Client: I have a 67-residue minibinder and its target, a type II toxin-antitoxin system RelE/ParE family toxin from Duganella. How does the starting design sit?

Target: MFTVVIRPRAAADFEASYDYYARVASPSVAESFSNDFQSVCDLIASLPEIGSRRFAHLFPGKNLRSWSLHRFPVRVVYLVGRKQVEIVAVEHERREPLSASGEQENSRSGAPLRCRAMYAVGNV

Starting design: QEYYPPGYLLRFKHDGYIIMVKAVKEVKVKGAAYGLQATYELEDKTYEVTAYFDKNNKVLKVTQKEL

A model of the two together, with the target as the first chain:
Amino acid sequence: MFTVVIRPRAAADFEASYDYYARVASPSVAESFSNDFQSVCDLIASLPEIGSRRFAHLFPGKNLRSWSLHRFPVRVVYLVGRKQVEIVAVEHERREPLSASGEQENSRSGAPLRCRAMYAVGNV
Amino acid sequence: QEYYPPGYLLRFKHDGYIIMVKAVKEVKVKGAAYGLQATYELEDKTYEVTAYFDKNNKVLKVTQKEL
């Protein structure tokens, strides 16, 4: 079973998308987005090489893969390591109406990742 | 005889990263009903995370140390 390591930028991407869906649709839709994302994390942790290599040619020498969420137009981009997958981006696919908002990264940043898993204090 | 209960998930933050580990080991711990413990790597270093739970399966605290 592979460890999933989410880069700070990708965590911020996830939180921005979560906040977007909560604001423009509902908290229930945002929760569905979070659950879909968690399912992708579980899948690539179990089957790291299942993801598409469509973008790998843009980054030679890296085992870069991608996998799209089931119910949302969002792609998870990750690197396959020896014992871990490293999520480097969480991006909207070629559609922009969901991400075109004038989001201010300086205010409500840090909206929590809503999951029932345990929490760690990693920044102390 | 030891074995690893499948299906446990620890999700926590470390230096702005979010780490998700599934292959956890249950341990006896002081001041809690039980603990879940795992090892992980970040930036070429190995760490041990321990999460502490009450009898209602609520997390009380999480600690980590570099190995």

Consultant: The structures and binding effects here are computed, so however plausible, they remain unmeasured. The binder's second strand pairs with the target's N-terminal strand, with backbone hydrogen bonds from Ile18 to target Ile6 and from Met20 to target Val4. Binder Tyr17 lies against target Val5, Arg7 and Pro8. The binder's first strand meets the target's C-terminal tail, with Leu9 on target Ala117, Arg11 paired with target Met118, and Phe12 on target Ala120. This design is our reference until a candidate beats it.

Client: If we make H14M/Y17H, do we lose affinity?

Consultant: Yes, predicted affinity falls steeply, and no reliable pose emerges. Binder His14 only grazed target Gly122, but Tyr17 covered target Val5, Arg7 and Pro8. A smaller, more polar histidine may cover them poorly, though either edit could be responsible.

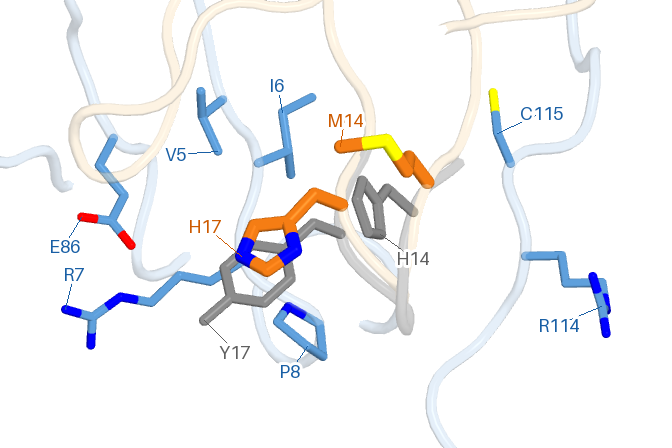
Y17H and H14M near target Val5, Arg7 and Pro8, with old side chains gray, new ones orange and target residues blue. In every panel, a dashed line is a polar contact in that particular model; a bond that most other predictions lack is treated as absent in the text.

Client: Is the F12L variant worse at binding than the reference?

Consultant: No, they're predicted to be comparable. Leucine gives up the phenylalanine's packing on target Ala120, the pose shifts, and binder Leu9 leaves target Ala117. Those contacts seem dispensable.

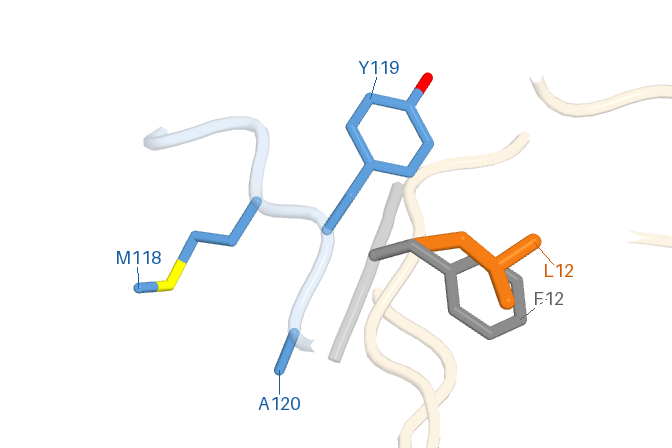
F12L beside target Met118, Tyr119 and Ala120.

Client: Explain whether K13F gains or loses affinity.

Consultant: Neither; modelled affinity is conserved. The lysine brushed target Glu15 and Ala120 through Gly122. In a shifted pose, phenylalanine brushes target Leu113 through Arg116, and binder Leu9 loses target Ala117. Trading one light touch for another apparently achieves little.

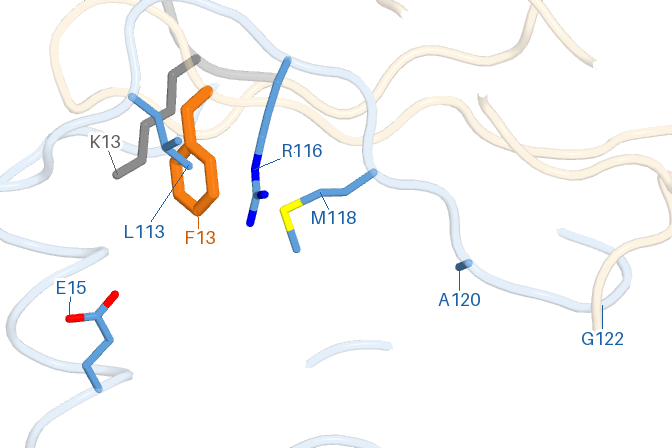
K13F with target Glu15, Leu113, Arg116 and Ala120.

Client: Can L9V/Y40E out-bind the reference?

Consultant: No, it falls far short in the predictions, with no dependable pose. Binder Leu9 rested on target Ala117, while Tyr40 skimmed target Thr3. Replacing an aromatic strand residue with a charge might disturb the binder's sheet, but the edits aren't separated.

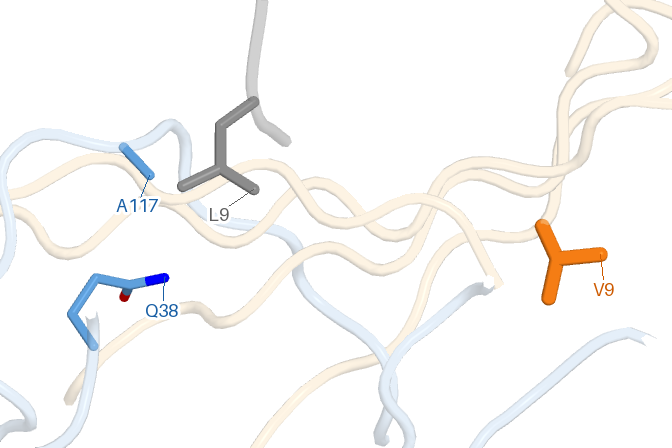
L9V overlaid on the earlier pose, near target Gln38 and Ala117.

Client: If we make H14N, do we lose affinity?

Consultant: Yes, predicted affinity falls. The histidine's faint contact with target Gly122 disappears, the pose moves, and binder Leu9 comes off target Ala117. Such small contact changes don't readily explain the loss.

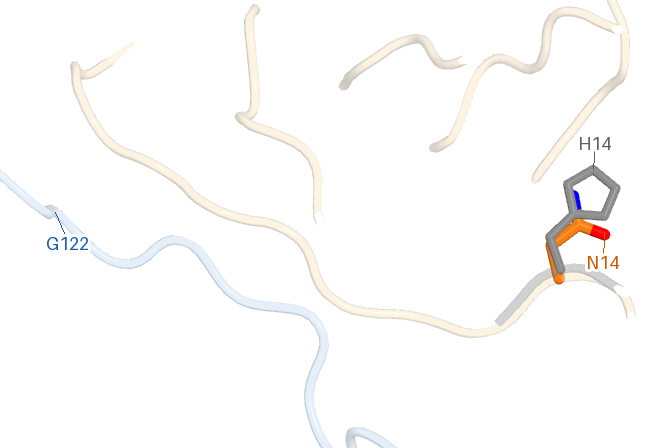
H14N near target Gly122.

Client: Is G16A/L42F/V62A worse at binding than the reference?

Consultant: Yes, it's predicted to be much worse, and its placement is uncertain. Binder Gly16 sat in a loop close to target Ile6, Pro8 and Ala11, Leu42 grazed target Val5, and Val62 contacted target Ala120. Crowding from the larger residues or lost valine packing could each contribute.

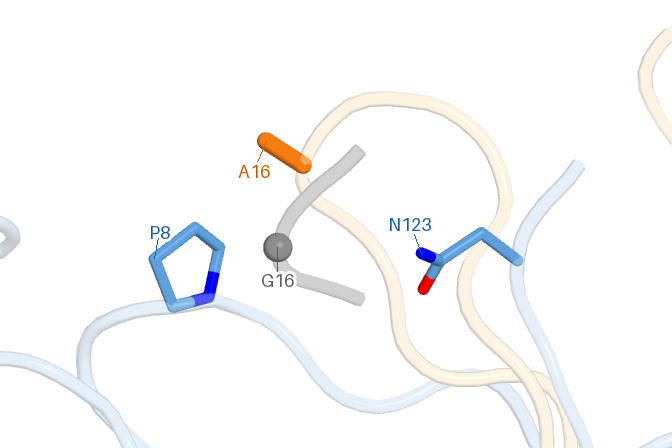
G16A with target Pro8 and Asn123.

Client: Does V24E gain or lose affinity?

Consultant: It gains predicted affinity, so V24E joins the reference. Neither valine nor glutamate at this third-strand position keeps steady contact with the target, and binder Leu9 loses target Ala117. The contacts don't account for the gain.

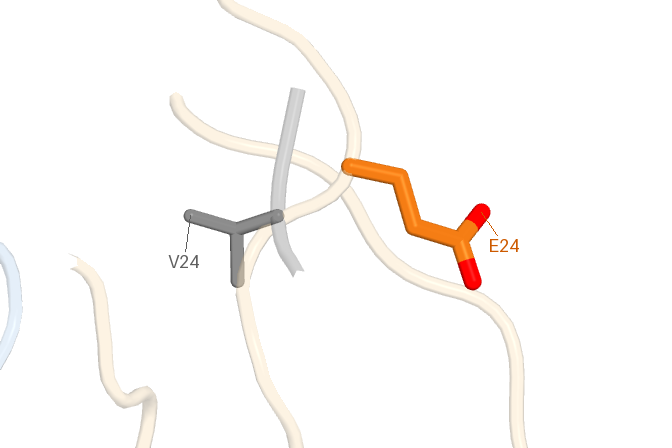
V24E, with the old binder overlaid on the new pose and no target residue close enough to draw.

Client: Can Y17T/L42E out-bind the reference?

Consultant: No, it's predicted to fall far short, without a trustworthy pose. Threonine probably cannot span target Val5, Arg7 and Pro8 as tyrosine did, while glutamate puts a charge where binder Leu42 approached the nonpolar target Val5. Either could hurt.

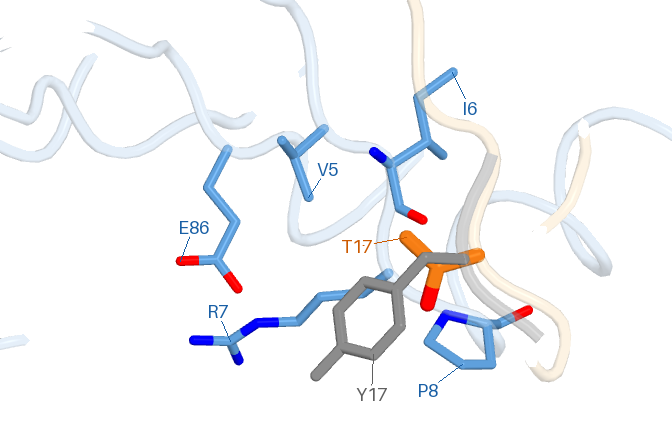
Y17T overlaid on the earlier pose, against target Val5, Arg7 and Pro8.

Client: If we make Q64N, do we lose affinity?

Consultant: No, predicted affinity is kept. The glutamine had no lasting contact, whereas the shorter asparagine meets target Val124. Meanwhile, binder Arg11 loses its hydrogen bond to target Gln38, perhaps offsetting that. The reference stays.

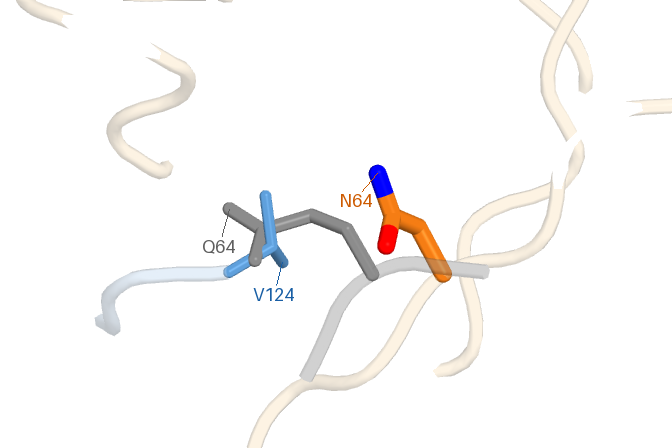
Q64N beside target Val124.

Client: Is P6K/L9I/Q64N worse at binding than the reference?

Consultant: No, it's predicted to be better, and all three edits carry forward. Binder position 6 stays off the target. Position 9 trades packing on target Tyr119, its partner in the reference, for packing on target Met1 and a backbone bond with target Met118. Binder Phe12, His14 and Asn64 gather around target Val124, whose backbone now bonds with binder Lys13, although binder Phe53 leaves target Met118.

Isoleucine favors strands and may help the tail pair along the binder's edge. Q64N alone only tied, so the gain seems to need at least one of the other edits.

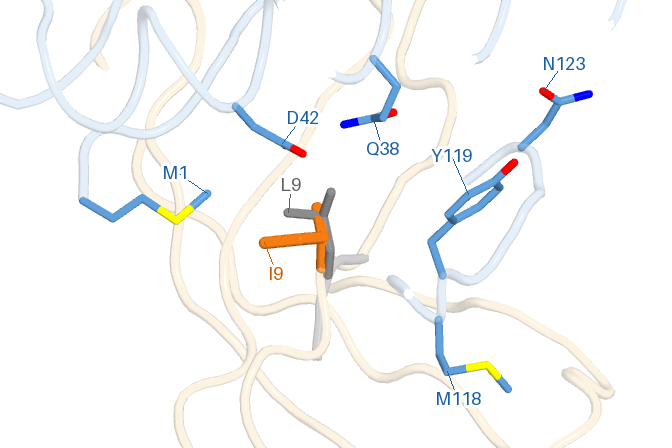
L9I with target Met1, Met118 and Tyr119.

Client: Explain whether Y17W/M20F/Y40Q gains or loses affinity.

Consultant: It loses heavily in the predictions and has no convincing pose. Binder Tyr17 fitted against target Val5, Arg7 and Pro8, Met20 against target Val4 and Cys41, and Tyr40 lightly against target Thr3 and Val124. Bulkier groups may crowd the paired strands, or losing Tyr40's ring may matter.

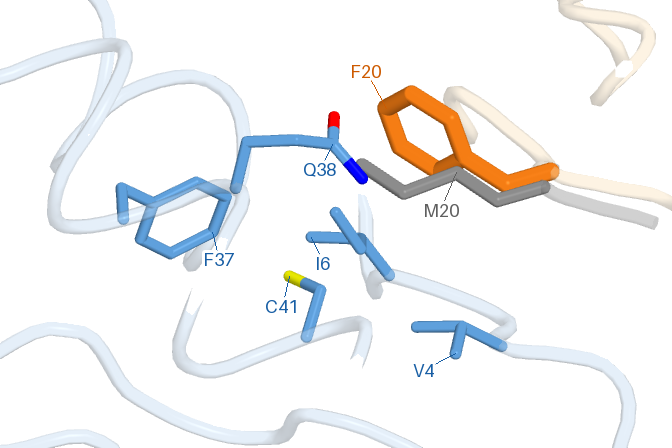
M20F overlaid on the earlier pose, among target Val4, Ile6, Phe37 and Cys41.

Client: Can R11V/F12L/E41K out-bind the reference?

Consultant: No, the predictions show a tie. Binder Val11 drops the arginine's packing on target Tyr119 but keeps its backbone bond with target Ala120. Binder positions 12 and 62 lose target Val124, while position 41 goes from a light touch to a backbone hydrogen bond with target Gln84. Backbone pairing may matter more here than the arginine side chain.

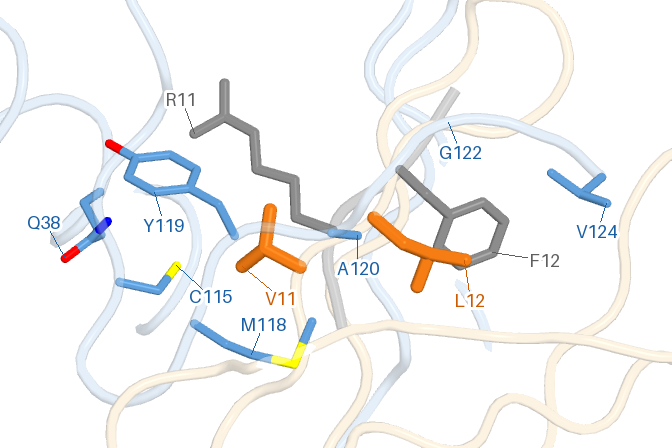
R11V and F12L with target Tyr119, Ala120 and Val124.

Client: If we make D44G/V59A, do we lose affinity?

Consultant: No, we're predicted to gain it, and this becomes the reference. Binder position 44 is in a loop with no steady target contact either way. Position 59, also in a loop, switches from target Ala120 to Val121. Binder Glu41 gains a backbone bond to target Gln84, while binder Met20 and Lys22 lose packing on target Val4 and Met1, respectively. Glycine might ease a turn, or alanine make room for the tail, but neither is tested alone.

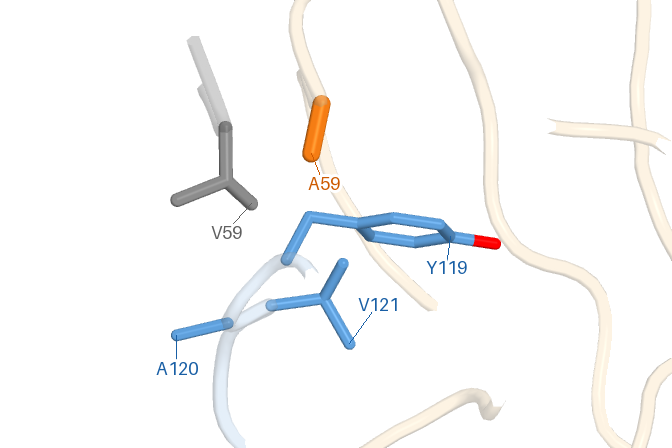
V59A beside target Tyr119, Ala120 and Val121.

Client: Is V21K worse at binding than the reference?

Consultant: Yes, far worse by prediction. Both side chains contact target Thr3. Binder Glu41 loses its bond to target Gln84, while binder Met20 gains packing on target Val4 and Gln38. That hardly explains so large a drop. Possibly the branched, nonpolar valine supports the pairing strand better than a flexible, charged lysine.

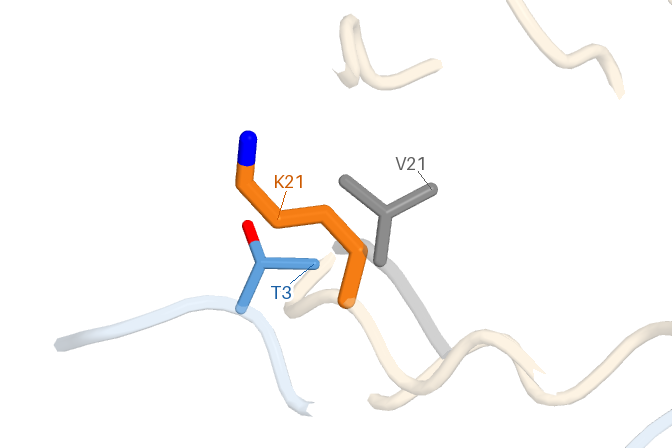
V21K against target Thr3.

Client: Does K13R gain or lose affinity?

Consultant: Neither; computed affinity holds. Arginine keeps the backbone bonds with target Gly122 and Val124 and the packing on target Asn123, and adds a salt bridge to target Glu15. Binder Met20 and Lys22 regain their packing, but Glu41 loses its bond to target Gln84. Salt bridges exposed to water often add little, which may apply here.

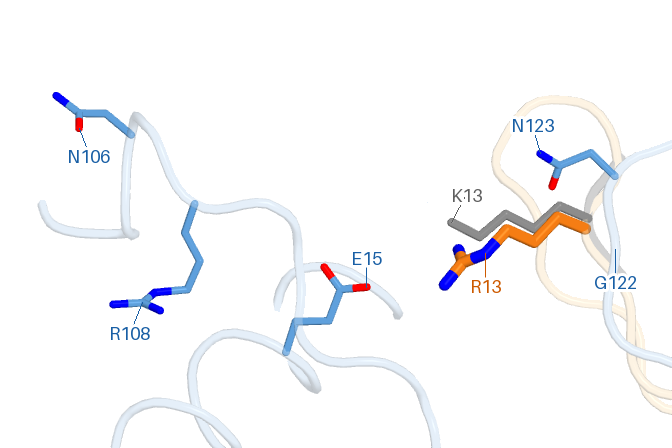
K13R with target Glu15, Gly122 and Asn123.

Client: Can P5A/N56D out-bind the reference?

Consultant: No, it's expected to tie. Both binder positions lie in loops without steady target contact, before or after. Binder Arg11 gains a hydrogen bond to target Gln38 and Met20 packs on target Val4, with no evident benefit.

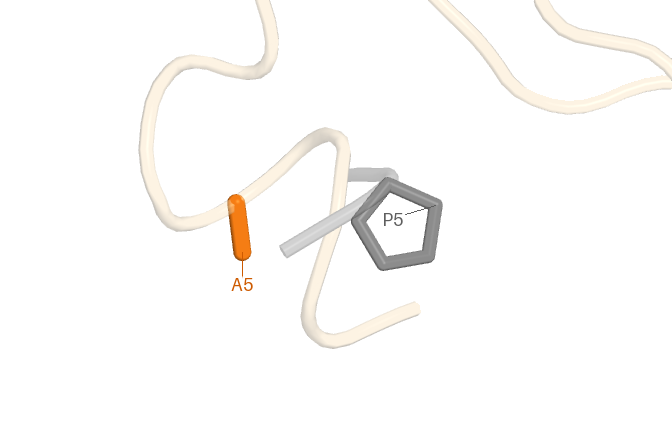
P5A, with the old binder overlaid on the new pose and no target residue near enough to show.

Client: If we make I18L/L42A/N64D, do we lose affinity?

Consultant: Yes, predicted affinity drops sharply, leaving no credible pose. Binder Ile18 paired with target Ile6 and nestled among target Ile6, Ala11 and Leu113, where leucine's different branching may fit poorly. But binder Leu42, near target Val5, also shrinks, and Asn64, on target Val124, becomes charged, so the cause is unresolved.

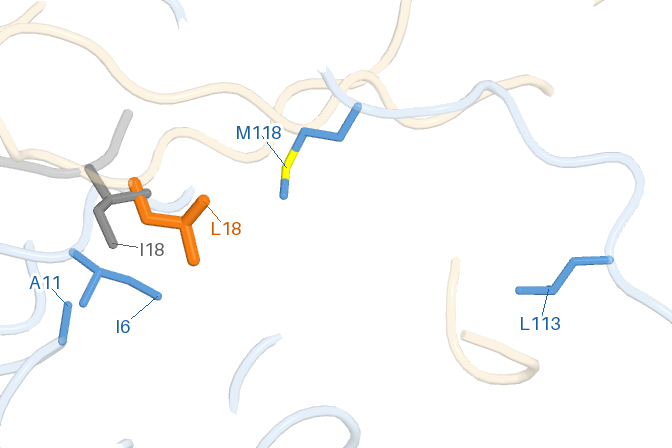
I18L among target Ile6, Ala11, Leu113 and Met118.

Client: Is I19V/M20F/Y40F worse at binding than the reference?

Consultant: Yes, it's predicted to be worse. Binder Val19 still contacts target Val5, and Phe20 keeps its backbone bond while adding packing on target Val4, Ile6 and Cys41. However, binder positions 12 and 40 lose touch with target Val124, and Lys13 loses its backbone bonds with target Gly122 and Val124. Loosening the tail may outweigh the added packing, though no single edit can be blamed.

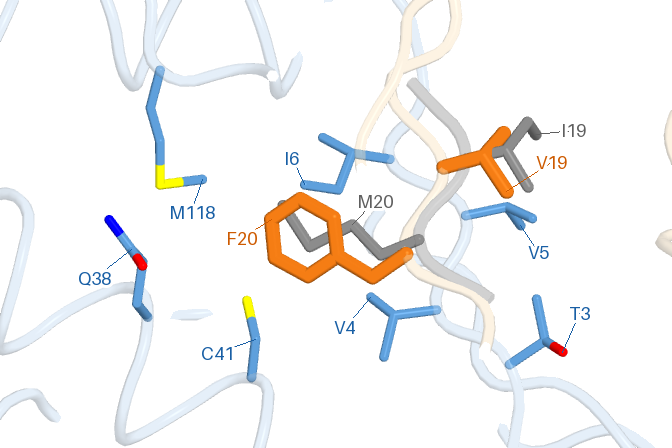
M20F and I19V with target Val4, Val5, Ile6 and Cys41.

Client: Explain whether K13Y/E41Y gains or loses affinity.

Consultant: It loses a great deal of predicted affinity, and the pose shifts. Binder Tyr13 hydrogen-bonds to target Glu15 and leans on target Arg116, abandoning the backbone pairing with target Gly122 and Val124. Binder Tyr41 loses the bond to target Gln84, and Phe12 and His14 leave target Val124. Tail release may again be the cost. Phenylalanine at 13 was tolerated, but before that pairing had formed.

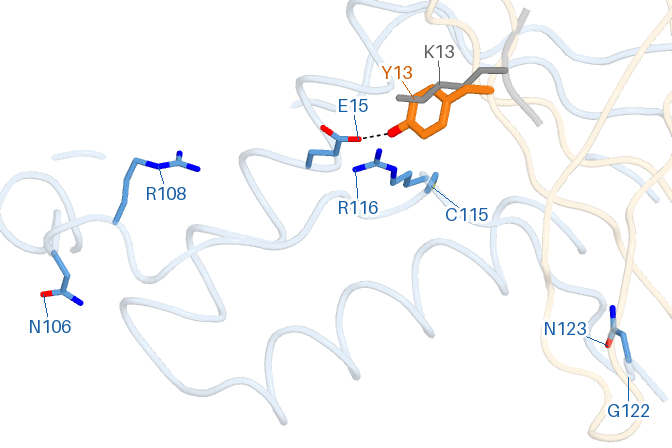
K13Y with target Glu15, Arg116, Gly122 and Asn123.

Client: Which design is best overall?

Consultant: The one carrying P6K/L9I/V24E/D44G/V59A/Q64N. It is predicted to bind far better than the start, with a confidently modelled interface.

Its sequence: QEYYPKGYILRFKHDGYIIMVKAEKEVKVKGAAYGLQATYELEGKTYEVTAYFDKNNKALKVTNKEL

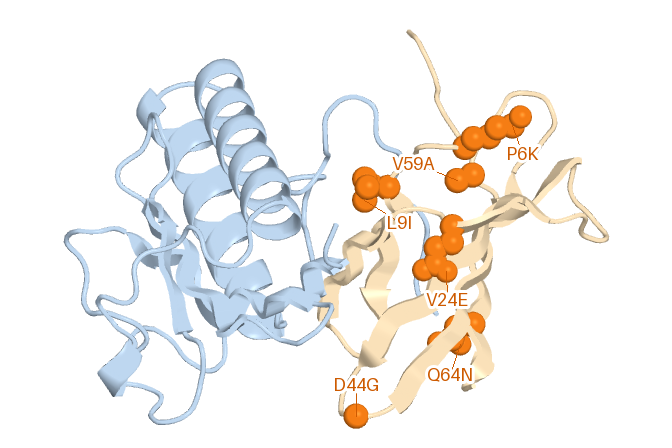
The whole final complex, with the target pale blue, the binder pale orange and side chains that differ from the start as orange spheres.

Client: What does this target want from a binder?

Consultant: The predictions favor backbone pairing with both ends of the target chain. Against its N-terminal strand, they favor the binder's aromatic Tyr17 followed by nonpolar Ile18, Ile19, Met20 and Val21. Against its tail, they favor branched Ile9, backbone bonds from positions 11 and 13, and small Ala59, with Phe12, His14, Val62 and Asn64 around target Val124. The side chains at 11 and 12 have some latitude, and 13 takes lysine or arginine.

They argue against lysine at 21, asparagine at 14, and extra contacts that come at the expense of tail pairing. Changes at binder positions 16 to 20, 40 and 42 also fared badly, though always in combination, so their individual requirements remain uncertain.